# Reshaping a minibinder against prefoldin subunit 6

The starting design was a 69-residue minibinder with two helices and a short strand, which lay along a strand of its target, prefoldin subunit 6 from Venturiales. All structures and binding changes described here were computed, not observed in experiments.

Target: MSDPQKQLQALSDAYTDLQNDLTTLITKRRTLSSQLTESTSVQTTLSPLPPKNQIYKLVGPVLLKQDKADATMSVDARVKFIEGRISEVETQIADTQAKMEGVRGEIIQLQSRMEQPQGAGKGVKA

Starting design: MSREERLERRAKRKFLRAYRKLRRVREEKGKDPDSLGSMIIIAPSPREAYIAARREIKRLIREVEKLPQ

Modelled complex:
Amino acid sequence: MSDPQKQLQALSDAYTDLQNDLTTLITKRRTLSSQLTESTSVQTTLSPLPPKNQIYKLVGPVLLKQDKADATMSVDARVKFIEGRISEVETQIADTQAKMEGVRGEIIQLQSRMEQPQGAGKGVKA
Amino acid sequence: MSREERLERRAKRKFLRAYRKLRRVREEKGKDPDSLGSMIIIAPSPREAYIAARREIKRLIREVEKLPQ
Repeated sequence: MSDPQKQLQALSDAYTDLQNDLTTLITKRRTLSSQLTESTSVQTTLSPLPPKNQIYKLVGPVLLKQDKADATMSVDARVKFIEGRISEVETQIADTQAKMEGVRGEIIQLQSRMEQPQGAGKGVKA
Repeated sequence: MSREERLERRAKRKFLRAYRKLRRVREEKGKDPDSLGSMIIIAPSPREAYIAARREIKRLIREVEKLPQ
């Protein structure tokens, strides 16, 4: 059995690493959600297209007339792609949170075995 | 006919001026001025499409100008 204080420090370090991972994932989710809102707005605009309106694609400084079916397909694919990316990130967030819960439980158990009310493990933030 | 073509040319010129400014502002902020991607514009004519495109480009310029980079 390793030194309990060294073991507690290792668990605390692991918890901190997981917190950093979680922060990174939450930032990724926010960015993807913004991209989804943008793409969904275009999708909504295309669906009830007024009869007089035409669809154009701006590529850099070039304006190209575009078929509605092609534009709809392209936007739908982009929305589906972003939705998939968000789903993946949400799974990673849940997994990271579960790992943090496990590490927190291990810290609590280790503190209990040490029988110290002032133990360093009591100071671990969740 | 000739009037509509003149108006379209004017709208295109105004758009191109704004587009060049966006590239310049992005370069000043350390971003790749050629990585602007594409966008979909819904309009009744090419003239109106350039007007809408210019409006969007101006909005993007304001967003890039706020970056601290």

Binder Met39, Ile41 and Ala43 made backbone hydrogen bonds with target Leu58, Tyr56 and Gln54, respectively. Binder Ile42 nestled against target Thr45, Leu46, Leu49 and Asn53. The binder's first helix covered the loop around target Pro61, while its second rested on target Tyr56 and Leu63.

## The paired strand and its neighbors

The first candidate combined Met39Ile + Ile41Leu + Ala43Leu + Ala49Ile. Met39 and Ile41 had touched target Leu58, and both alanines target Tyr56. It ranked lower than the start and had no reliable bound structure. Larger residues may have crowded target Tyr56, though no swap was tested alone.

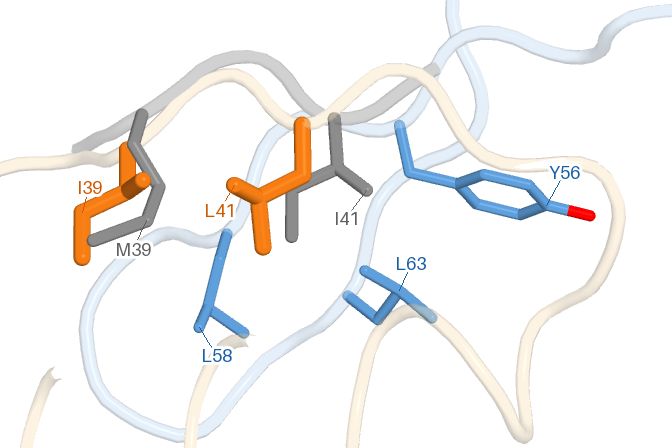
Ile41Leu and Met39Ile near target Tyr56, Leu58 and Leu63, with old side chains gray, new ones orange and target residues blue. The close-ups each come from a single predicted structure, whose polar contacts are dashed; a bond that most other predictions lack is treated as absent in the text.

Next came Tyr19Ile + Ile40Met + Ala43Met + Tyr50Arg. The tyrosines had covered target Gly60, Pro61 and Leu63, while Ile40 and Ala43 met target Lys57 and Tyr56. This was a poorer predicted binder, and its placement was uncertain. Losing two aromatic rings or enlarging Ala43 could have been responsible.

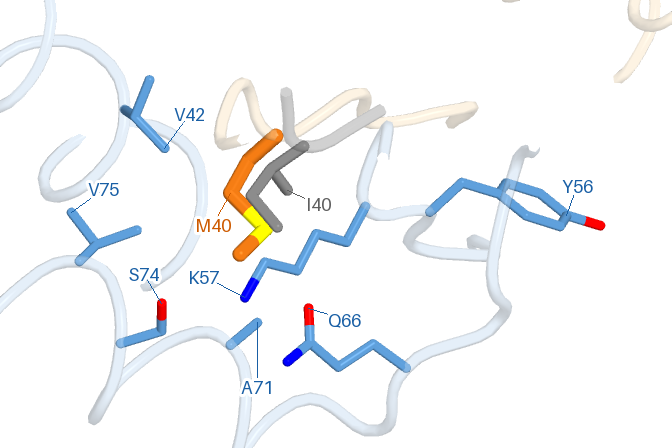
Ile40Met among target residues including Val42, Lys57 and Val75.

Ile42Asn + Ala43His changed the isoleucine beside target Leu46 and Leu49 and the alanine on target Tyr56. The pair ranked lower, with no clear docking arrangement. Polar asparagine was probably a weak partner for the leucines, and histidine may have been too bulky.

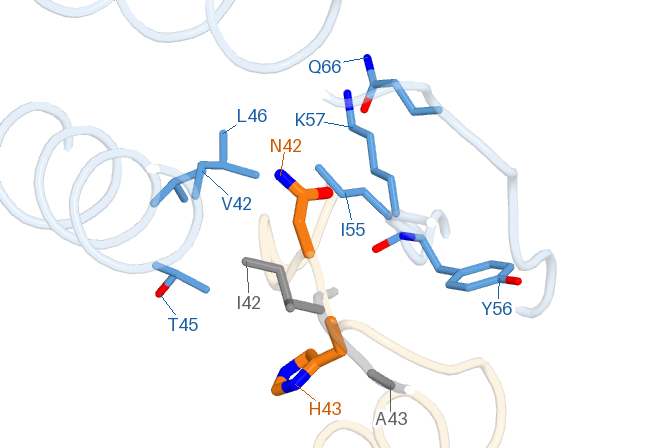
Ile42Asn and Ala43His near target Thr45, Leu46 and Tyr56.

Ala43Gly + Pro44Ala + Ser45His + Ala49Ser replaced two alanines resting on target Tyr56 and two loop residues that grazed it. The result was a poorer predicted binder that could not be placed reliably. Thinning the nonpolar surface against that ring was one possible cause.

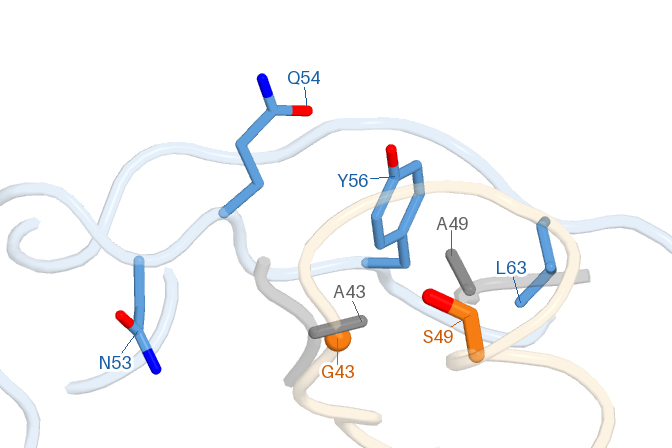
Ala43Gly and Ala49Ser beside target Gln54, Tyr56 and Leu63.

In Ala43Gly + Pro44Asp + Pro46Val, the outgoing Ala43 and Pro46 had leaned on target Tyr56, which Pro44 only brushed. The candidate ranked about level with the start. Gly43 kept its backbone bond but lost the ring contact, while Val46 touched target Tyr56 and hydrogen-bonded to it through its own backbone, perhaps compensating.

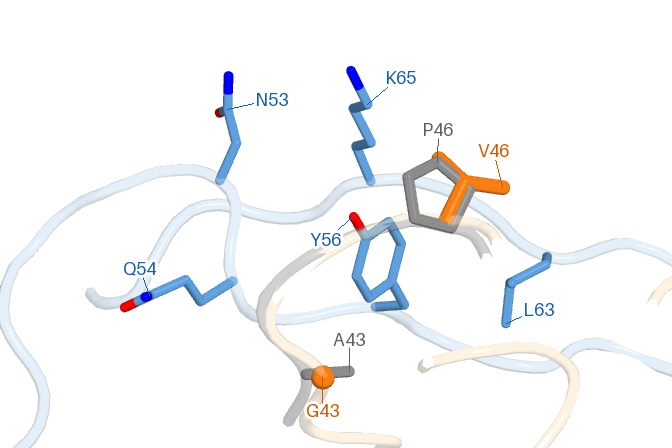
Ala43Gly and Pro46Val near target Gln54, Tyr56 and Leu63.

Gly37Ser + Ser38Ile + Ala43Leu + Ala53Leu enlarged four small residues. Ser38 had contacted target Lys57 and Val59, Ala43 had met target Tyr56, and the others had skimmed target Leu58. It ranked lower, and no convincing complex emerged. Every candidate that enlarged Ala43 had fallen behind, suggesting limited room there, although other swaps always came along.

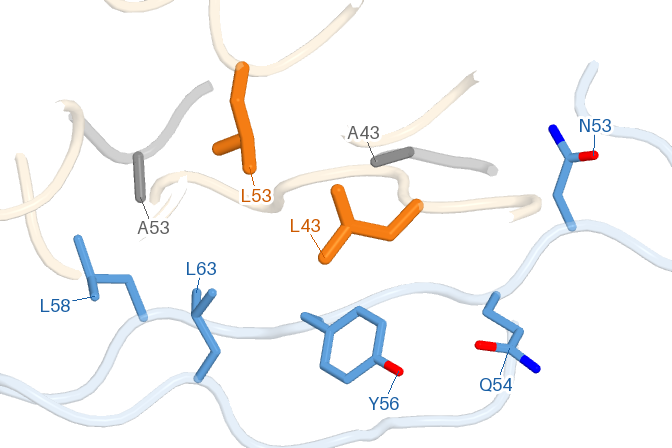
Ala43Leu and Ala53Leu near target Tyr56, Leu58 and Leu63.

## The helix surfaces and the strand's flanks

Leu7Lys + Arg24Lys + Arg26Leu altered first-helix residues with no lasting hold on the target. The ranking barely moved. The replacements made no steady contacts either, which probably explained the tolerance.

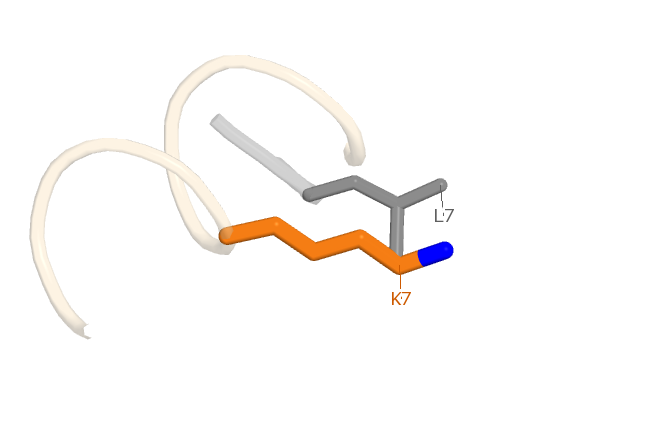
Leu7Lys, with no target residue near enough to show.

Gly37Leu + Met39Thr replaced a glycine that skimmed target Gly60 and the methionine on target Leu58. It was a comparable predicted binder. Thr39 preserved the strand pairing, Leu37 gained a backbone bond to target Gly60, and Ala53 settled against target Leu58. Lost packing at binder Ser38 and Ala43 may have offset those gains.

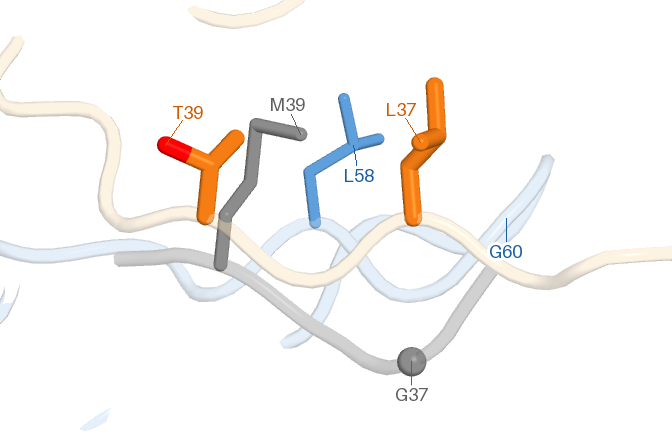
Met39Thr and Gly37Leu with target Leu58 and Gly60.

Tyr19Phe + Ala49Met + Tyr50Leu involved both helices. Tyr19 had lain on target Gly60 and Pro61, Ala49 on target Tyr56 and Leu63, and Tyr50 on that same leucine. The candidate ranked lower and lacked a dependable pose. Methionine may have overfilled the alanine's space, or leucine may have covered less than the tyrosine ring.

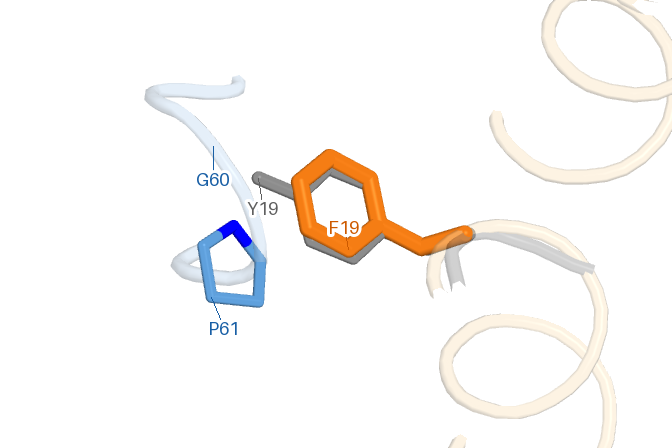
Tyr19Phe near target Gly60 and Pro61, with the variant laid onto the earlier design's pose.

Ser38Asp + Ile42Lys introduced charges where serine had touched target Lys57 and Val59, and isoleucine the patch around target Leu46. This made a poorer predicted binder, with no trustworthy geometry. As with asparagine earlier, the likely problem was a polar group at position 42 facing leucines.

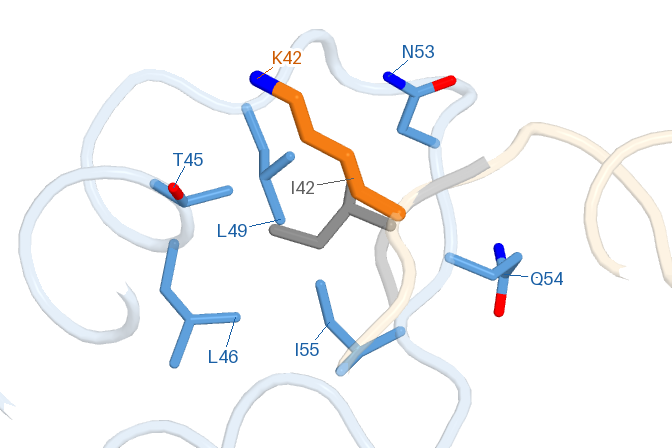
Ile42Lys beside target Thr45, Leu46, Leu49 and Asn53.

Lys21Glu + Arg55Lys changed one residue on each helix, neither in steady contact with the target. It ranked much the same, presumably because both positions stayed out of the interface.

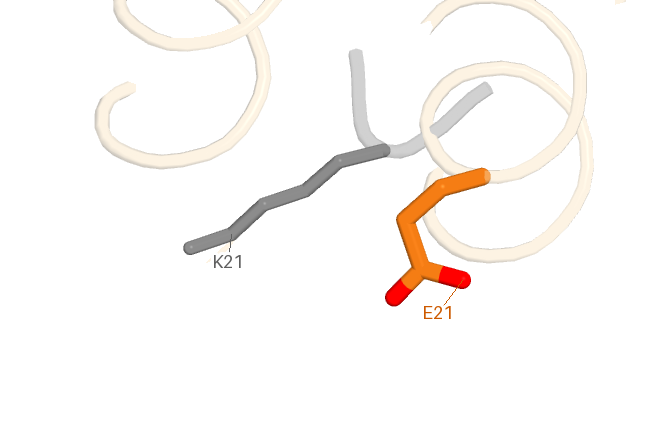
Lys21Glu, with no target residue within drawing range.

Ile40Val + Pro46Trp shortened the side chain on target Lys57 and enlarged one on target Tyr56. The ranking was essentially unchanged, leaving the start as the current lead. Trp46 reached target Tyr56, Leu63 and Lys65, but Val40 made only glancing contact, and binder Leu16, Ala43 and Ala49 each lost packing. The effects plausibly cancelled.

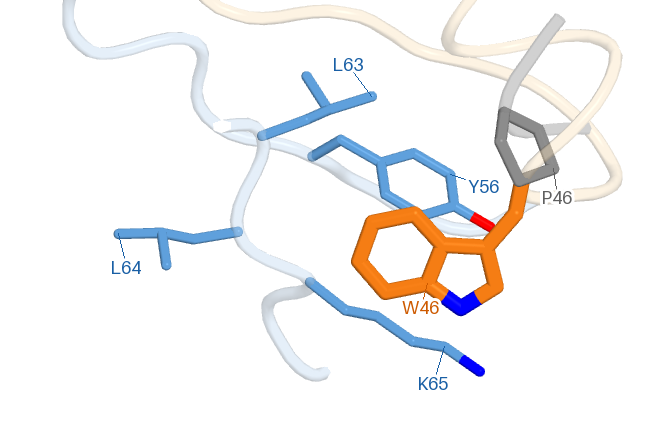
Pro46Trp with target Tyr56, Leu63, Leu64 and Lys65.

## The loops at either end of the strand

In Pro44Glu + Tyr50Trp + Arg59Lys, the old proline had grazed target Lys52, the tyrosine had rested on target Leu63, and the arginine had no regular partner. The candidate ranked higher and became the current lead. Glu44 formed a salt bridge with target Lys52 and Trp50 stayed on target Leu63, although Leu16 left target Pro61. The new charge pair was a plausible contributor, but its effect could not be separated from the other swaps.

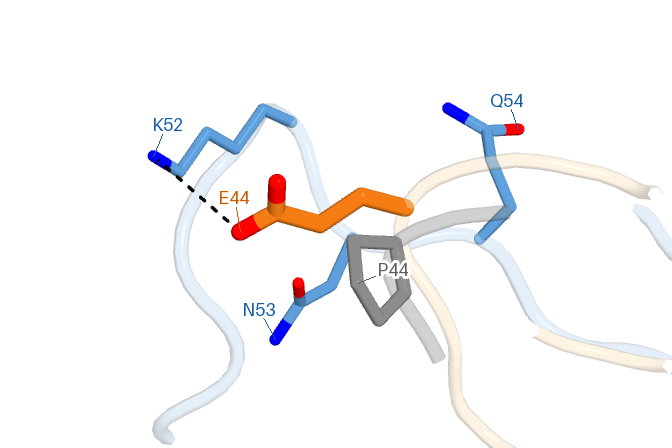
Pro44Glu beside target Lys52, Asn53 and Gln54.

Gly37Pro + Met39His + Ser45Asn + Lys66Ala was built on that lead. Of the old residues, only Met39 had firm contact, with target Leu58. This was a better predicted binder, and all four swaps were kept. Pro37 met target Arg78, and His39 retained the backbone bond without methionine's packing. Asn45 and Ala66 merely brushed the target, and Ser38 lost target Val59. Proline may have helped by stiffening the loop as well as adding contact.

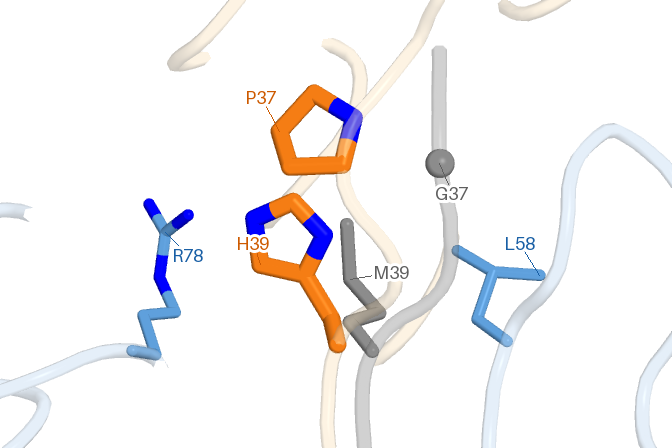
Met39His and Gly37Pro near target Leu58 and Arg78, with the old binder laid onto the new pose.

Glu44Ile + Asn45Lys + Ala53Arg + Glu63Phe followed. Glu44 had paired with target Lys52, Asn45 had grazed target Tyr56, Ala53 had sat on target Leu58, and Glu63 had touched target Thr31 and hydrogen-bonded to target Gln35. It ranked far lower than the current lead, with no credible bound arrangement. Removing two polar interactions while pushing arginine against a leucine could account for the drop.

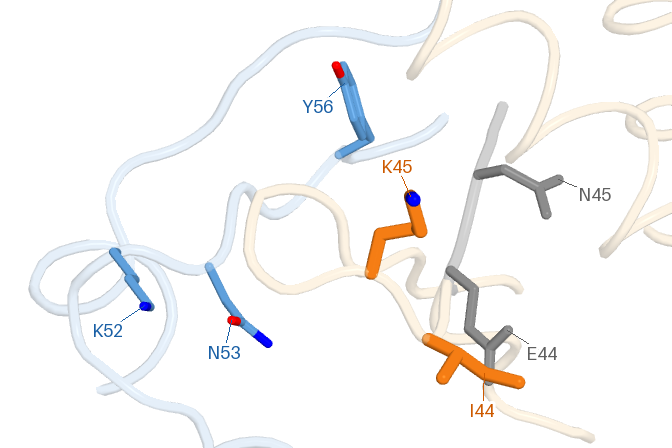
Glu44Ile and Asn45Lys near target Lys52, Asn53 and Tyr56.

## The second helix and the interface rim

Glu56Val + Glu65Arg replaced two acidic residues. Glu56 had sat close to target Glu38, while Glu65 had no consistent contact. The candidate was a far better predicted binder and became the current lead. Val56 only grazed target Leu58, and Lys59 gained a hydrogen bond to target Ser34. Relief of repulsion between negative charges seemed a likelier explanation than new packing, though Arg65 may also have contributed.

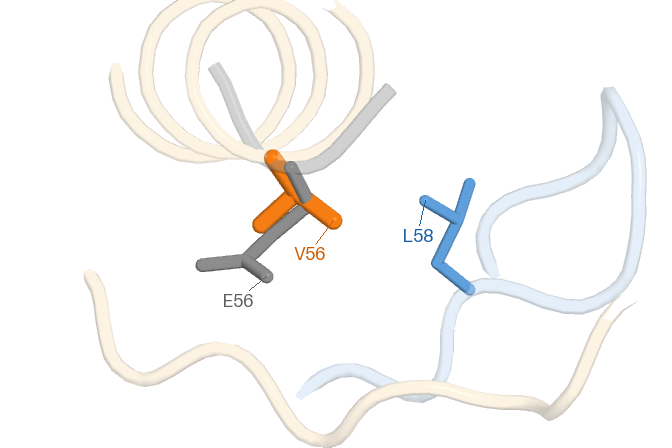
Glu56Val near target Leu58.

Tyr19Phe + Ser38Arg + Glu44Ser + Leu67Phe changed residues lying, respectively, on target Gly60 and Pro61, target Lys57, target Lys52, and target Thr27 and Lys28. It ranked far lower and was not kept. Both phenylalanines preserved their predecessors' contacts, but Arg38 brought positive charge next to target Lys57, and Ser44 only skimmed target Lys52. Binder Pro37 traded target Arg78 for target Gly60, and Pro68 lost target Thr24. Repulsion and the missing glutamate were the likeliest causes.

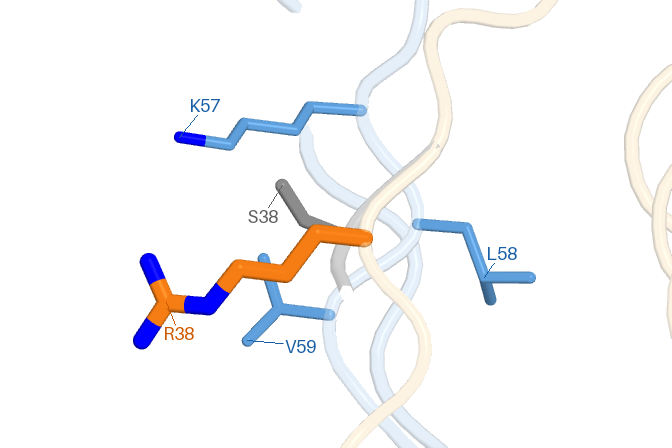
Ser38Arg beside target Lys57, Leu58 and Val59.

## The whole interface

The best design carried Gly37Pro + Met39His + Pro44Glu + Ser45Asn + Tyr50Trp + Glu56Val + Arg59Lys + Glu65Arg + Lys66Ala. It ranked far higher than the start, and its interface was predicted with confidence.

Final design: MSREERLERRAKRKFLRAYRKLRRVREEKGKDPDSLPSHIIIAENPREAWIAARRVIKKLIREVRALPQ

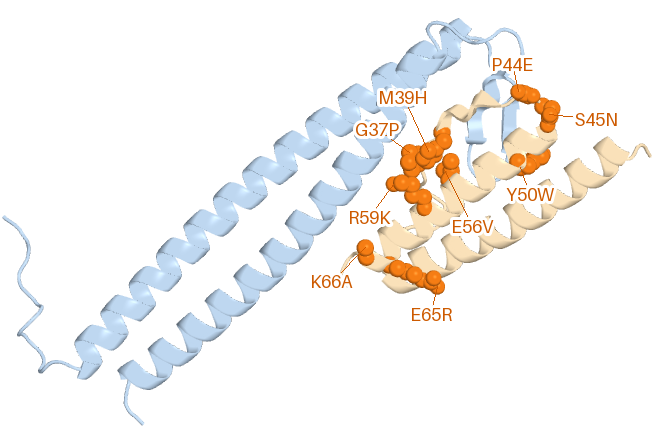
The final complex, with the target pale blue, the binder pale orange and side chains that differ from the start as orange spheres.

The predictions favored a binder strand whose positions 39, 41 and 43 paired with the backbone of target Leu58, Tyr56 and Gln54. Isoleucines at 40 to 42 supplied nonpolar packing, with Ile42 against target Leu46 and Leu49. Around them, the preferred design kept alanines at 43, 49 and 53, aromatic rings at 15 and 19 over target Pro61, and another ring at 50 on target Leu63.

Farther out, the predictions favored complementary partners: binder Glu44 near target Lys52, Lys59 in a salt bridge with target Glu38, Glu63 hydrogen-bonded to target Gln35, and a neutral residue at 56. Because swaps always came in groups, what to avoid remains an inference: bulk at binder positions 43, 49 and 53, polar residues at 42, and like charges facing target Glu38 or Lys57.